The target is a cupin type-1 domain-containing protein.

Target sequence: MSLALITLAPCGILPAHIHPRAANYVLSTKGSTRTYFYEENGAKMIENILTPNTMTIFPQAVLHTMFNEGCTEATLVSALSSEDPGTLTFANSLFELPIDLVSTTFGGDISSFRSRVPNLASNAIAGTRDCLARCRK

Starting minibinder: GSPYSYVNFAAVGGKLDPEKMPPFHRVLMAAAVKLAQEALAKGMSQEELKEAAREVNRGELARAKSLSPEELEAFANRLVREVANQ

In silico complex, binder last:
Amino acid sequence: MSLALITLAPCGILPAHIHPRAANYVLSTKGSTRTYFYEENGAKMIENILTPNTMTIFPQAVLHTMFNEGCTEATLVSALSSEDPGTLTFANSLFELPIDLVSTTFGGDISSFRSRVPNLASNAIAGTRDCLARCRK
Amino acid sequence: GSPYSYVNFAAVGGKLDPEKMPPFHRVLMAAAVKLAQEALAKGMSQEELKEAAREVNRGELARAKSLSPEELEAFANRLVREVANQ
Repeated sequence: MSLALITLAPCGILPAHIHPRAANYVLSTKGSTRTYFYEENGAKMIENILTPNTMTIFPQAVLHTMFNEGCTEATLVSALSSEDPGTLTFANSLFELPIDLVSTTFGGDISSFRSRVPNLASNAIAGTRDCLARCRK
Repeated sequence: GSPYSYVNFAAVGGKLDPEKMPPFHRVLMAAAVKLAQEALAKGMSQEELKEAAREVNRGELARAKSLSPEELEAFANRLVREVANQ
């Protein structure tokens, strides 16, 4: 098992990713965090709101993301069922593919978006425009 | 196994459902919740959590891997009850 503390700033997003070799148990300790996952084509997307002392599980290798829709910091504990879980971040991985294939998948030239994909070294990004505007006060 | 055991396990409503979890996953979940509650109470650092996880790997998880199916079911249920009573 491996453990990490997750801190999401107001409106913060942990972008969509998978853990190839582990299931992921996430317990909210502060604030409120909305989670989303789905396992495969045709599966229902599962959405949950984690308030303090509630938890969810992301099964092994499922695409999942988290969003602090609140205006205060949220904290969570992440437990992964492997000492070597791996992480594959969706947006970065997608745009590592040959751009012709990616553009065809989207039905048009998407090459201009490649340079807009953020460096996800921290695994968290700033939130949506609407959330940031709402929390500005 | 059932596809429901892996897709919808414990994620529905953000609540624990021990009856739908395989027993080894119940041990993992119980250990994770205990460490999370300790981290909240003590303000543990990332490095302290890593060391605590190594101890769980050497202790509770190593024990769980050595148990028979019946013993593992009993062990998992005991750990879940301990966490639920916190």

All structures and effects on binding described here are computational predictions, not experimental measurements.

The starting design is the reference for L28Y/L49F/N57Y. Binder L28 lies against target M1, Y25 and S81, L49 against target L3, A4 and L5, and N57 hydrogen-bonds to target E83 and the M1 backbone. The mutant ranks lower. It has no reliable pose, so crowding by the new rings is only a guess.

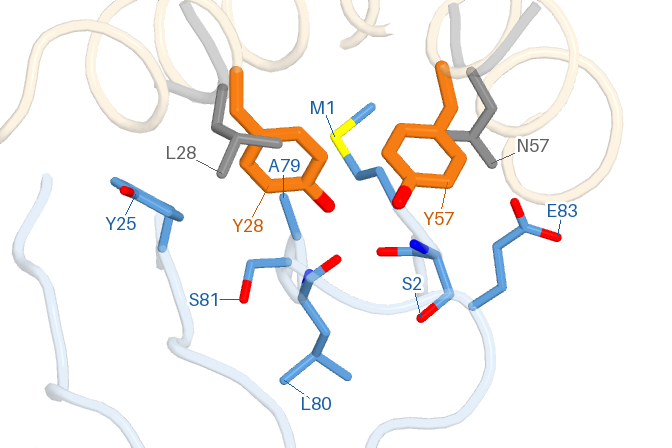
L28Y/N57Y overlaid on the reference pose near target M1, Y25 and E83, with old side chains gray, new ones orange and target residues blue. Here and below, any dashes link polar atoms that lie close in one sampled model; only those that persist from model to model count as bonds in the text.

In M21D/A36L/L49F, the original M21 grazes target Y25, A36 meets target V77, and L49 covers the target's L3–L5 strand. The combination is predicted to be damaging. Its placement is uncertain, but a charge or extra bulk may suit this largely nonpolar surface poorly.

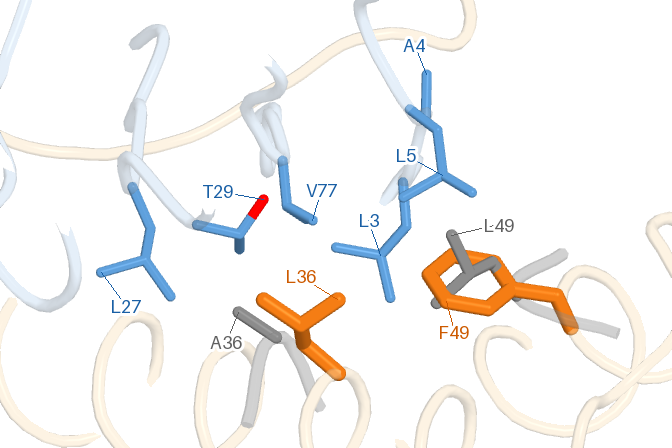
A36L/L49F near target L3, L5 and V77.

M29R/L40V/N77D replaces M29, which rests on target Y25 and M55, L40, which brushes target T29, and N77, which has no lasting target contact. It ranks lower, leaving no dependable structure to explain why.

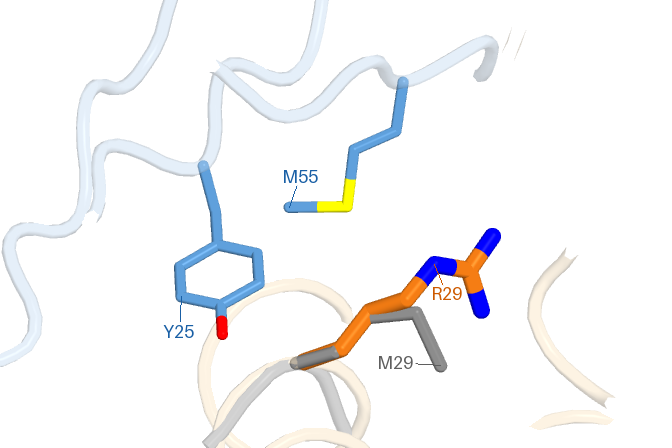
M29R beside target Y25 and M55.

A31Y/A32L/L49F enlarges two first-helix alanines that lightly touch target M1 and A79, respectively, along with the leucine on the target's L3–L5 strand. This mutant also ranks lower and cannot be placed reliably. L49F is a recurring suspect, though never tested alone.

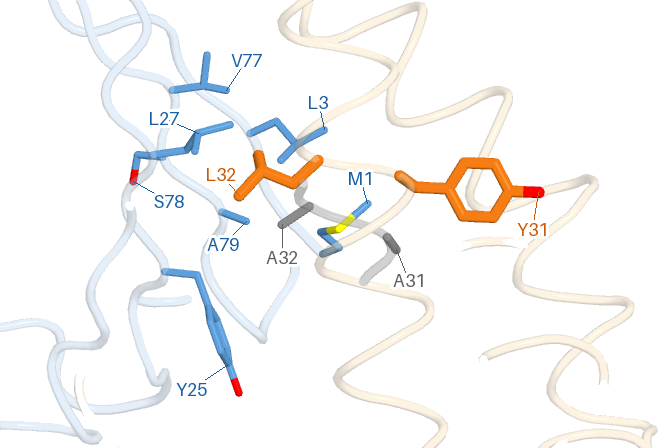
A31Y/A32L near target M1, Y25 and A79.

With A36V/M44R/V56I, the contacts at stake are A36 on target V77, V56 on target M1, and a marginal one from M44 to target L5. The change is predicted to be damaging. The new contacts are unclear, although position 36 may have little spare room.

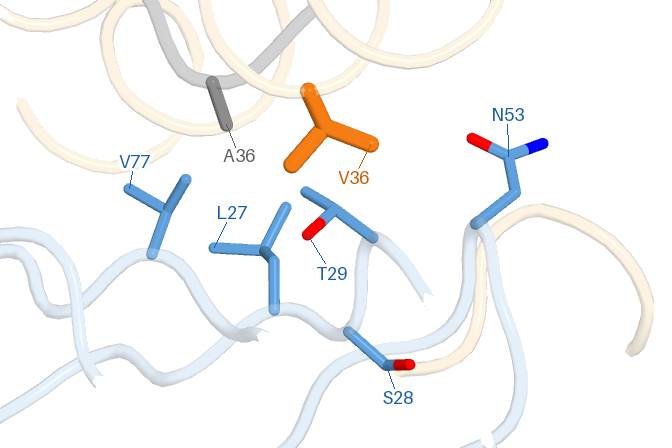
A36V near target L27, T29 and V77.

V12D/L16Y alters the binder's N-terminal loop, where V12 has no steady partner and L16 touches target M55. It ranks higher and becomes the reference. D12 forms a salt bridge with target K44, while Y16 hydrogen-bonds to target E39 and lies against I57 and P59. Binder K15 also pairs with target E39. Complementary charges and tyrosine's hydroxyl-bearing ring plausibly suit this mixed polar and nonpolar patch, though their contributions cannot be separated.

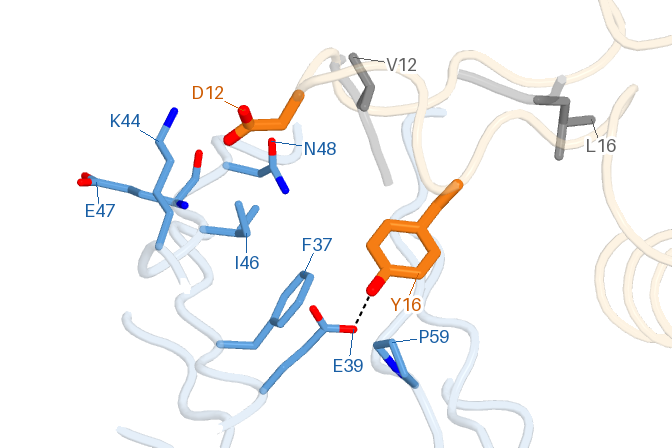
V12D/L16Y near target E39, K44 and P59, with the old binder overlaid on the new pose.

N8S/A10S/Y16V replaces that tyrosine along with N8, whose backbone bonds to that of target M55, and A10, which has no consistent contact. The set is predicted to be damaging. No trustworthy pose emerges, but valine cannot supply the tyrosine's hydrogen bond to target E39, a possible cost.

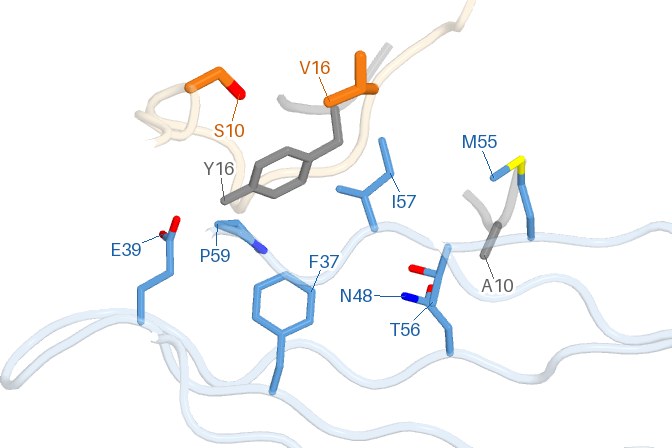
A10S/Y16V overlaid on the reference pose near target E39, M55 and P59.

L35Y/A36L/L49H changes a nonpolar cluster: L35 on target L3, A36 on target V77 and L49 on target L3–L5. The mutant ranks far lower. Its geometry is unresolved; bulkier, partly polar side chains may be hard to bury against these aliphatic residues.

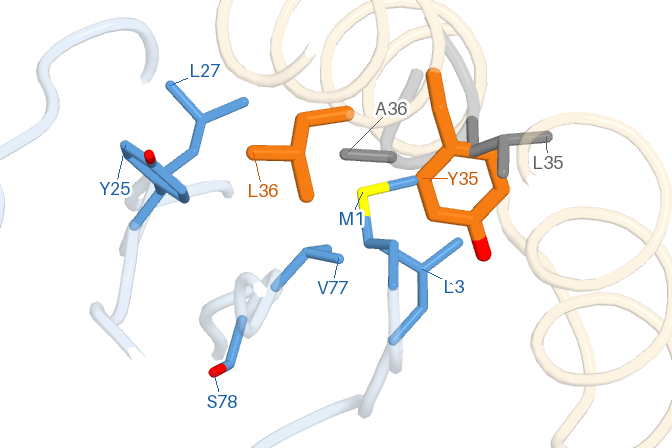
L35Y/A36L near target L3, L27 and V77.

Before H25M/A32F/M44A, binder H25 hydrogen-bonds to target Y25, A32 just reaches target M1, L3 and A79, and M44 grazes target L5. The mutations are predicted to be advantageous, and all are kept. F32 spreads across target L3, Y25, L27, M55, V77 and A79. M25 meets target A23, Y25 and S81, bonding to Y25 through its backbone, while A44 stays peripheral. Binder L61 gains target M1, though M21 and A36 lose their packing. Covering the hydrophobic sheet with a ring probably contributes.

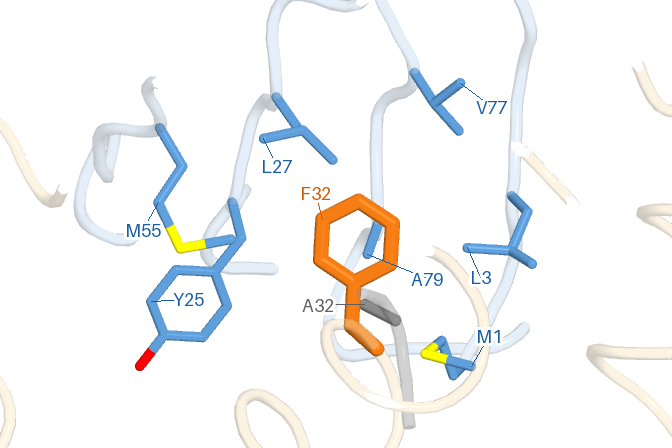
A32F among target L3, Y25, L27, M55, V77 and A79.

V7Q/F32M exchanges that ring and V7, which sits on target M55. The result ranks lower. M32 keeps target Y25, L27, M55 and A79 but misses L3 and V77, and Q7 only skims target T54 and M55. Thinner hydrophobic coverage at either position could be responsible.

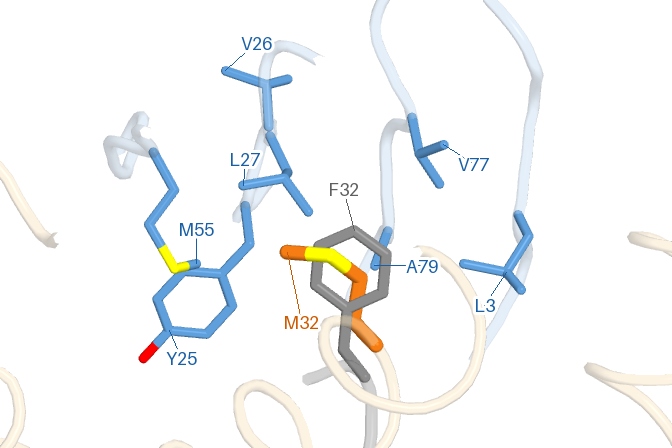
F32M near target L3, L27, M55 and V77.

L49I/E60D/N77D involves one interface residue, L49 on target L3 and L5; E60 and N77 make no stable target contact. It is predicted to be severely damaging. I49 keeps the same partners and neither aspartate gains any, so the contacts offer no explanation. Aspartate's low helix propensity is one possibility.

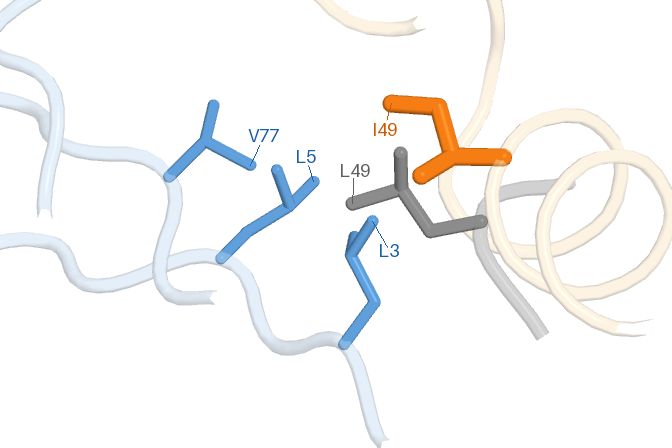
L49I beside target L3, L5 and V77.

For F9M/M29R/L49I, the reference has F9 on target Y25, M55, T56 and I57, M29 on target Y25, and L49 on target L3 and L5. The mutant is predicted to be tolerated, ranking about level, and the reference stays. M9 moves to target E47 and N48, R29 adds target M55, and I49 retains only target L3. New contacts from binder Y6 and V7 to the target's T54–I57 strand may offset the losses.

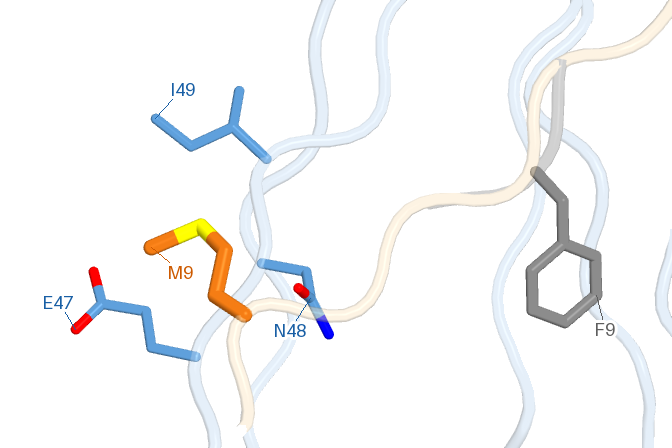
F9M near target E47 and N48, with the old binder overlaid on the new pose.

N8S/A10F/L28A affects both loop and helix. The N8 backbone bonds to target N53 and M55, the A10 backbone to target M55 and T56, and L28 covers target M1, Y25 and S81. The mutant ranks far lower, with no convincing pose. A bulky residue at 10 might disturb the backbone pairing, and alanine at 28 would offer less packing surface.

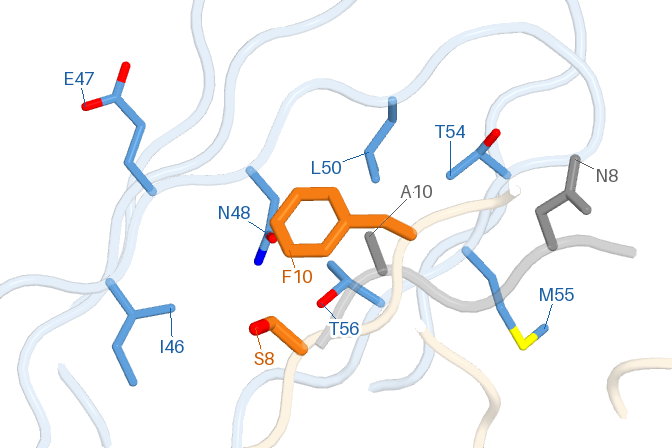
N8S/A10F overlaid on the reference pose near target N48, M55 and T56.

F9M/M29R/L40V revisits F9, on target Y25 and M55–I57, and M29, on target Y25, adding L40, now against target V77. This combination ranks higher and is carried forward. M9 touches target I57, R29 lies along target Y25 and M55, and V40 meets target T29; binder M25 loses its backbone hydrogen bond. Arginine's long aliphatic stem may serve as packing surface. Since F9M/M29R is neutral alongside L49I, the difference presumably lies in adding V40, keeping L49, or both.

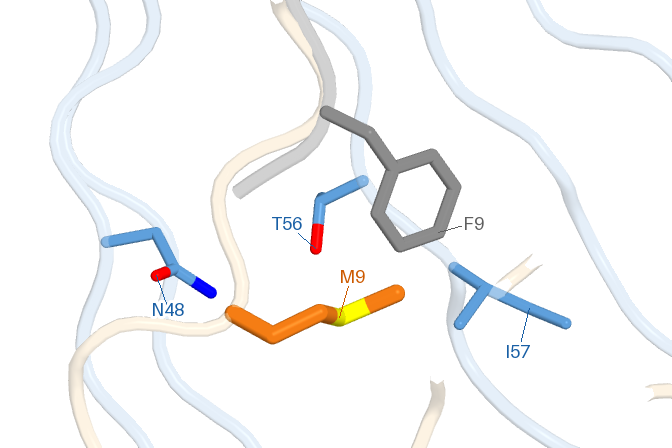
F9M near target N48, T56 and I57, with the old binder overlaid on the new pose.

S45L/L49I pairs a loop serine lacking steady target contact with the leucine on target L3, L5 and V77. It is predicted to be strongly damaging. L45 scarcely reaches target L5, and I49 loses target V77. Binder Q46 also loses a hydrogen bond to the target L3 backbone, and Y16 its packing on target E39. Serine often caps the start of a helix, so its removal may unsettle the second helix.

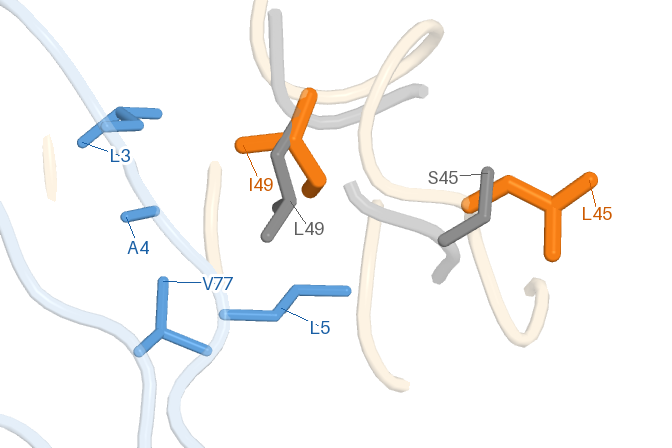
S45L/L49I near target L3, L5 and V77.

M21L/A31I/L49I combines the same leucine mutation with changes at M21, which brushes target Y25 and I57, and A31, which has no firm contact. The mutant ranks higher and becomes the reference. L21 settles on target Y25, I31 grazes target M1, and I49 holds target L3 and L5. Binder M25 regains its backbone bond, A36 returns to target V77, and Q46 rests on target L5 while again losing its bond to L3. Closer packing around target Y25 may help; L49I evidently need not be harmful.

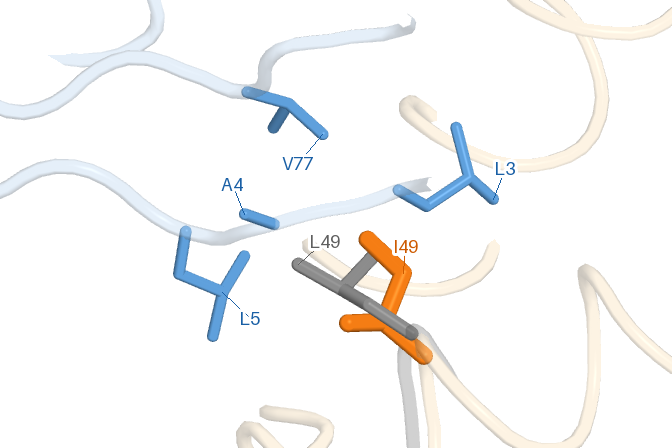
L49I against target L3, A4, L5 and V77.

In A10P/D12R/L61F, the outgoing A10 touches target N48 and pairs backbones with target M55, D12 now only skims target I46 and N48, and L61 meets target M1. The mutant ranks far lower. P10 shifts to target I46, R12 forms a salt bridge with target E40, and F61 keeps target M1. Binder residues 4–6 gain contacts, but K15, Y16 and M25 lose target E39, F37 and S81, respectively. Proline has no amide hydrogen to donate, which may push the loop out of register.

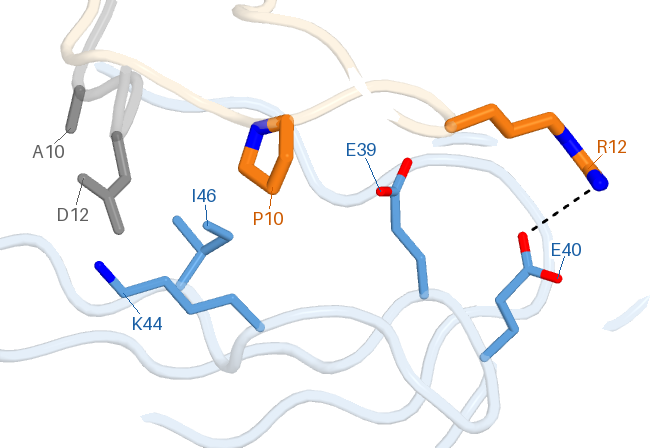
A10P/D12R near target E39, E40 and I46, with the old binder overlaid on the new pose.

The best design carries F9M/V12D/L16Y/M21L/H25M/M29R/A31I/A32F/L40V/M44A/L49I. It ranks far higher than the start, and its interface is predicted with confidence.

Final sequence: GSPYSYVNMAADGGKYDPEKLPPFMRVLRAIFVKLAQEAVAKGASQEEIKEAAREVNRGELARAKSLSPEELEAFANRLVREVANQ

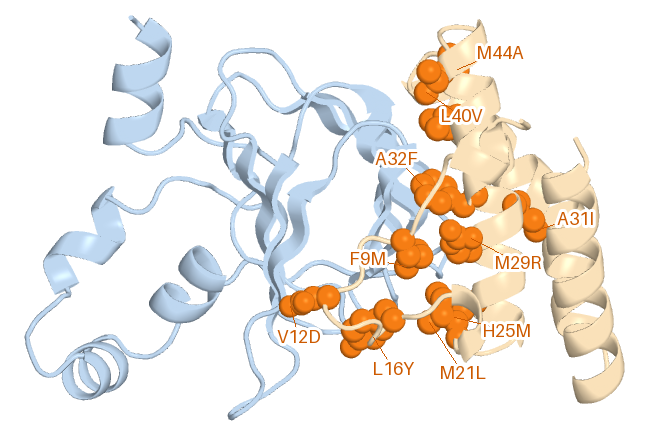
The final complex, with the target pale blue, the binder pale orange and mutated side chains as orange spheres.

The predictions favor a binder that covers this target's hydrophobic sheet. An aromatic F32 sits at the center, while L21, M25, L28 and the long R29 side chain surround target Y25. Aliphatic residues at 35 and 49 cover target L3, and compact A36 and V40 meet target V77 and T29. Polar contacts secure the edges: the backbones of binder 8 and 10 pair with target M55, K15 and Y16 engage target E39, Q46 bonds to the target L5 backbone, and N57 to target M1 and E83.

Because mutations always come in groups, the warnings are tentative. The predictions favor keeping the rings at binder 16 and 32 and the serine at 45, and avoiding rings at 49, larger residues at 36, proline or bulk at 10, and aspartate at helical positions 60 and 77.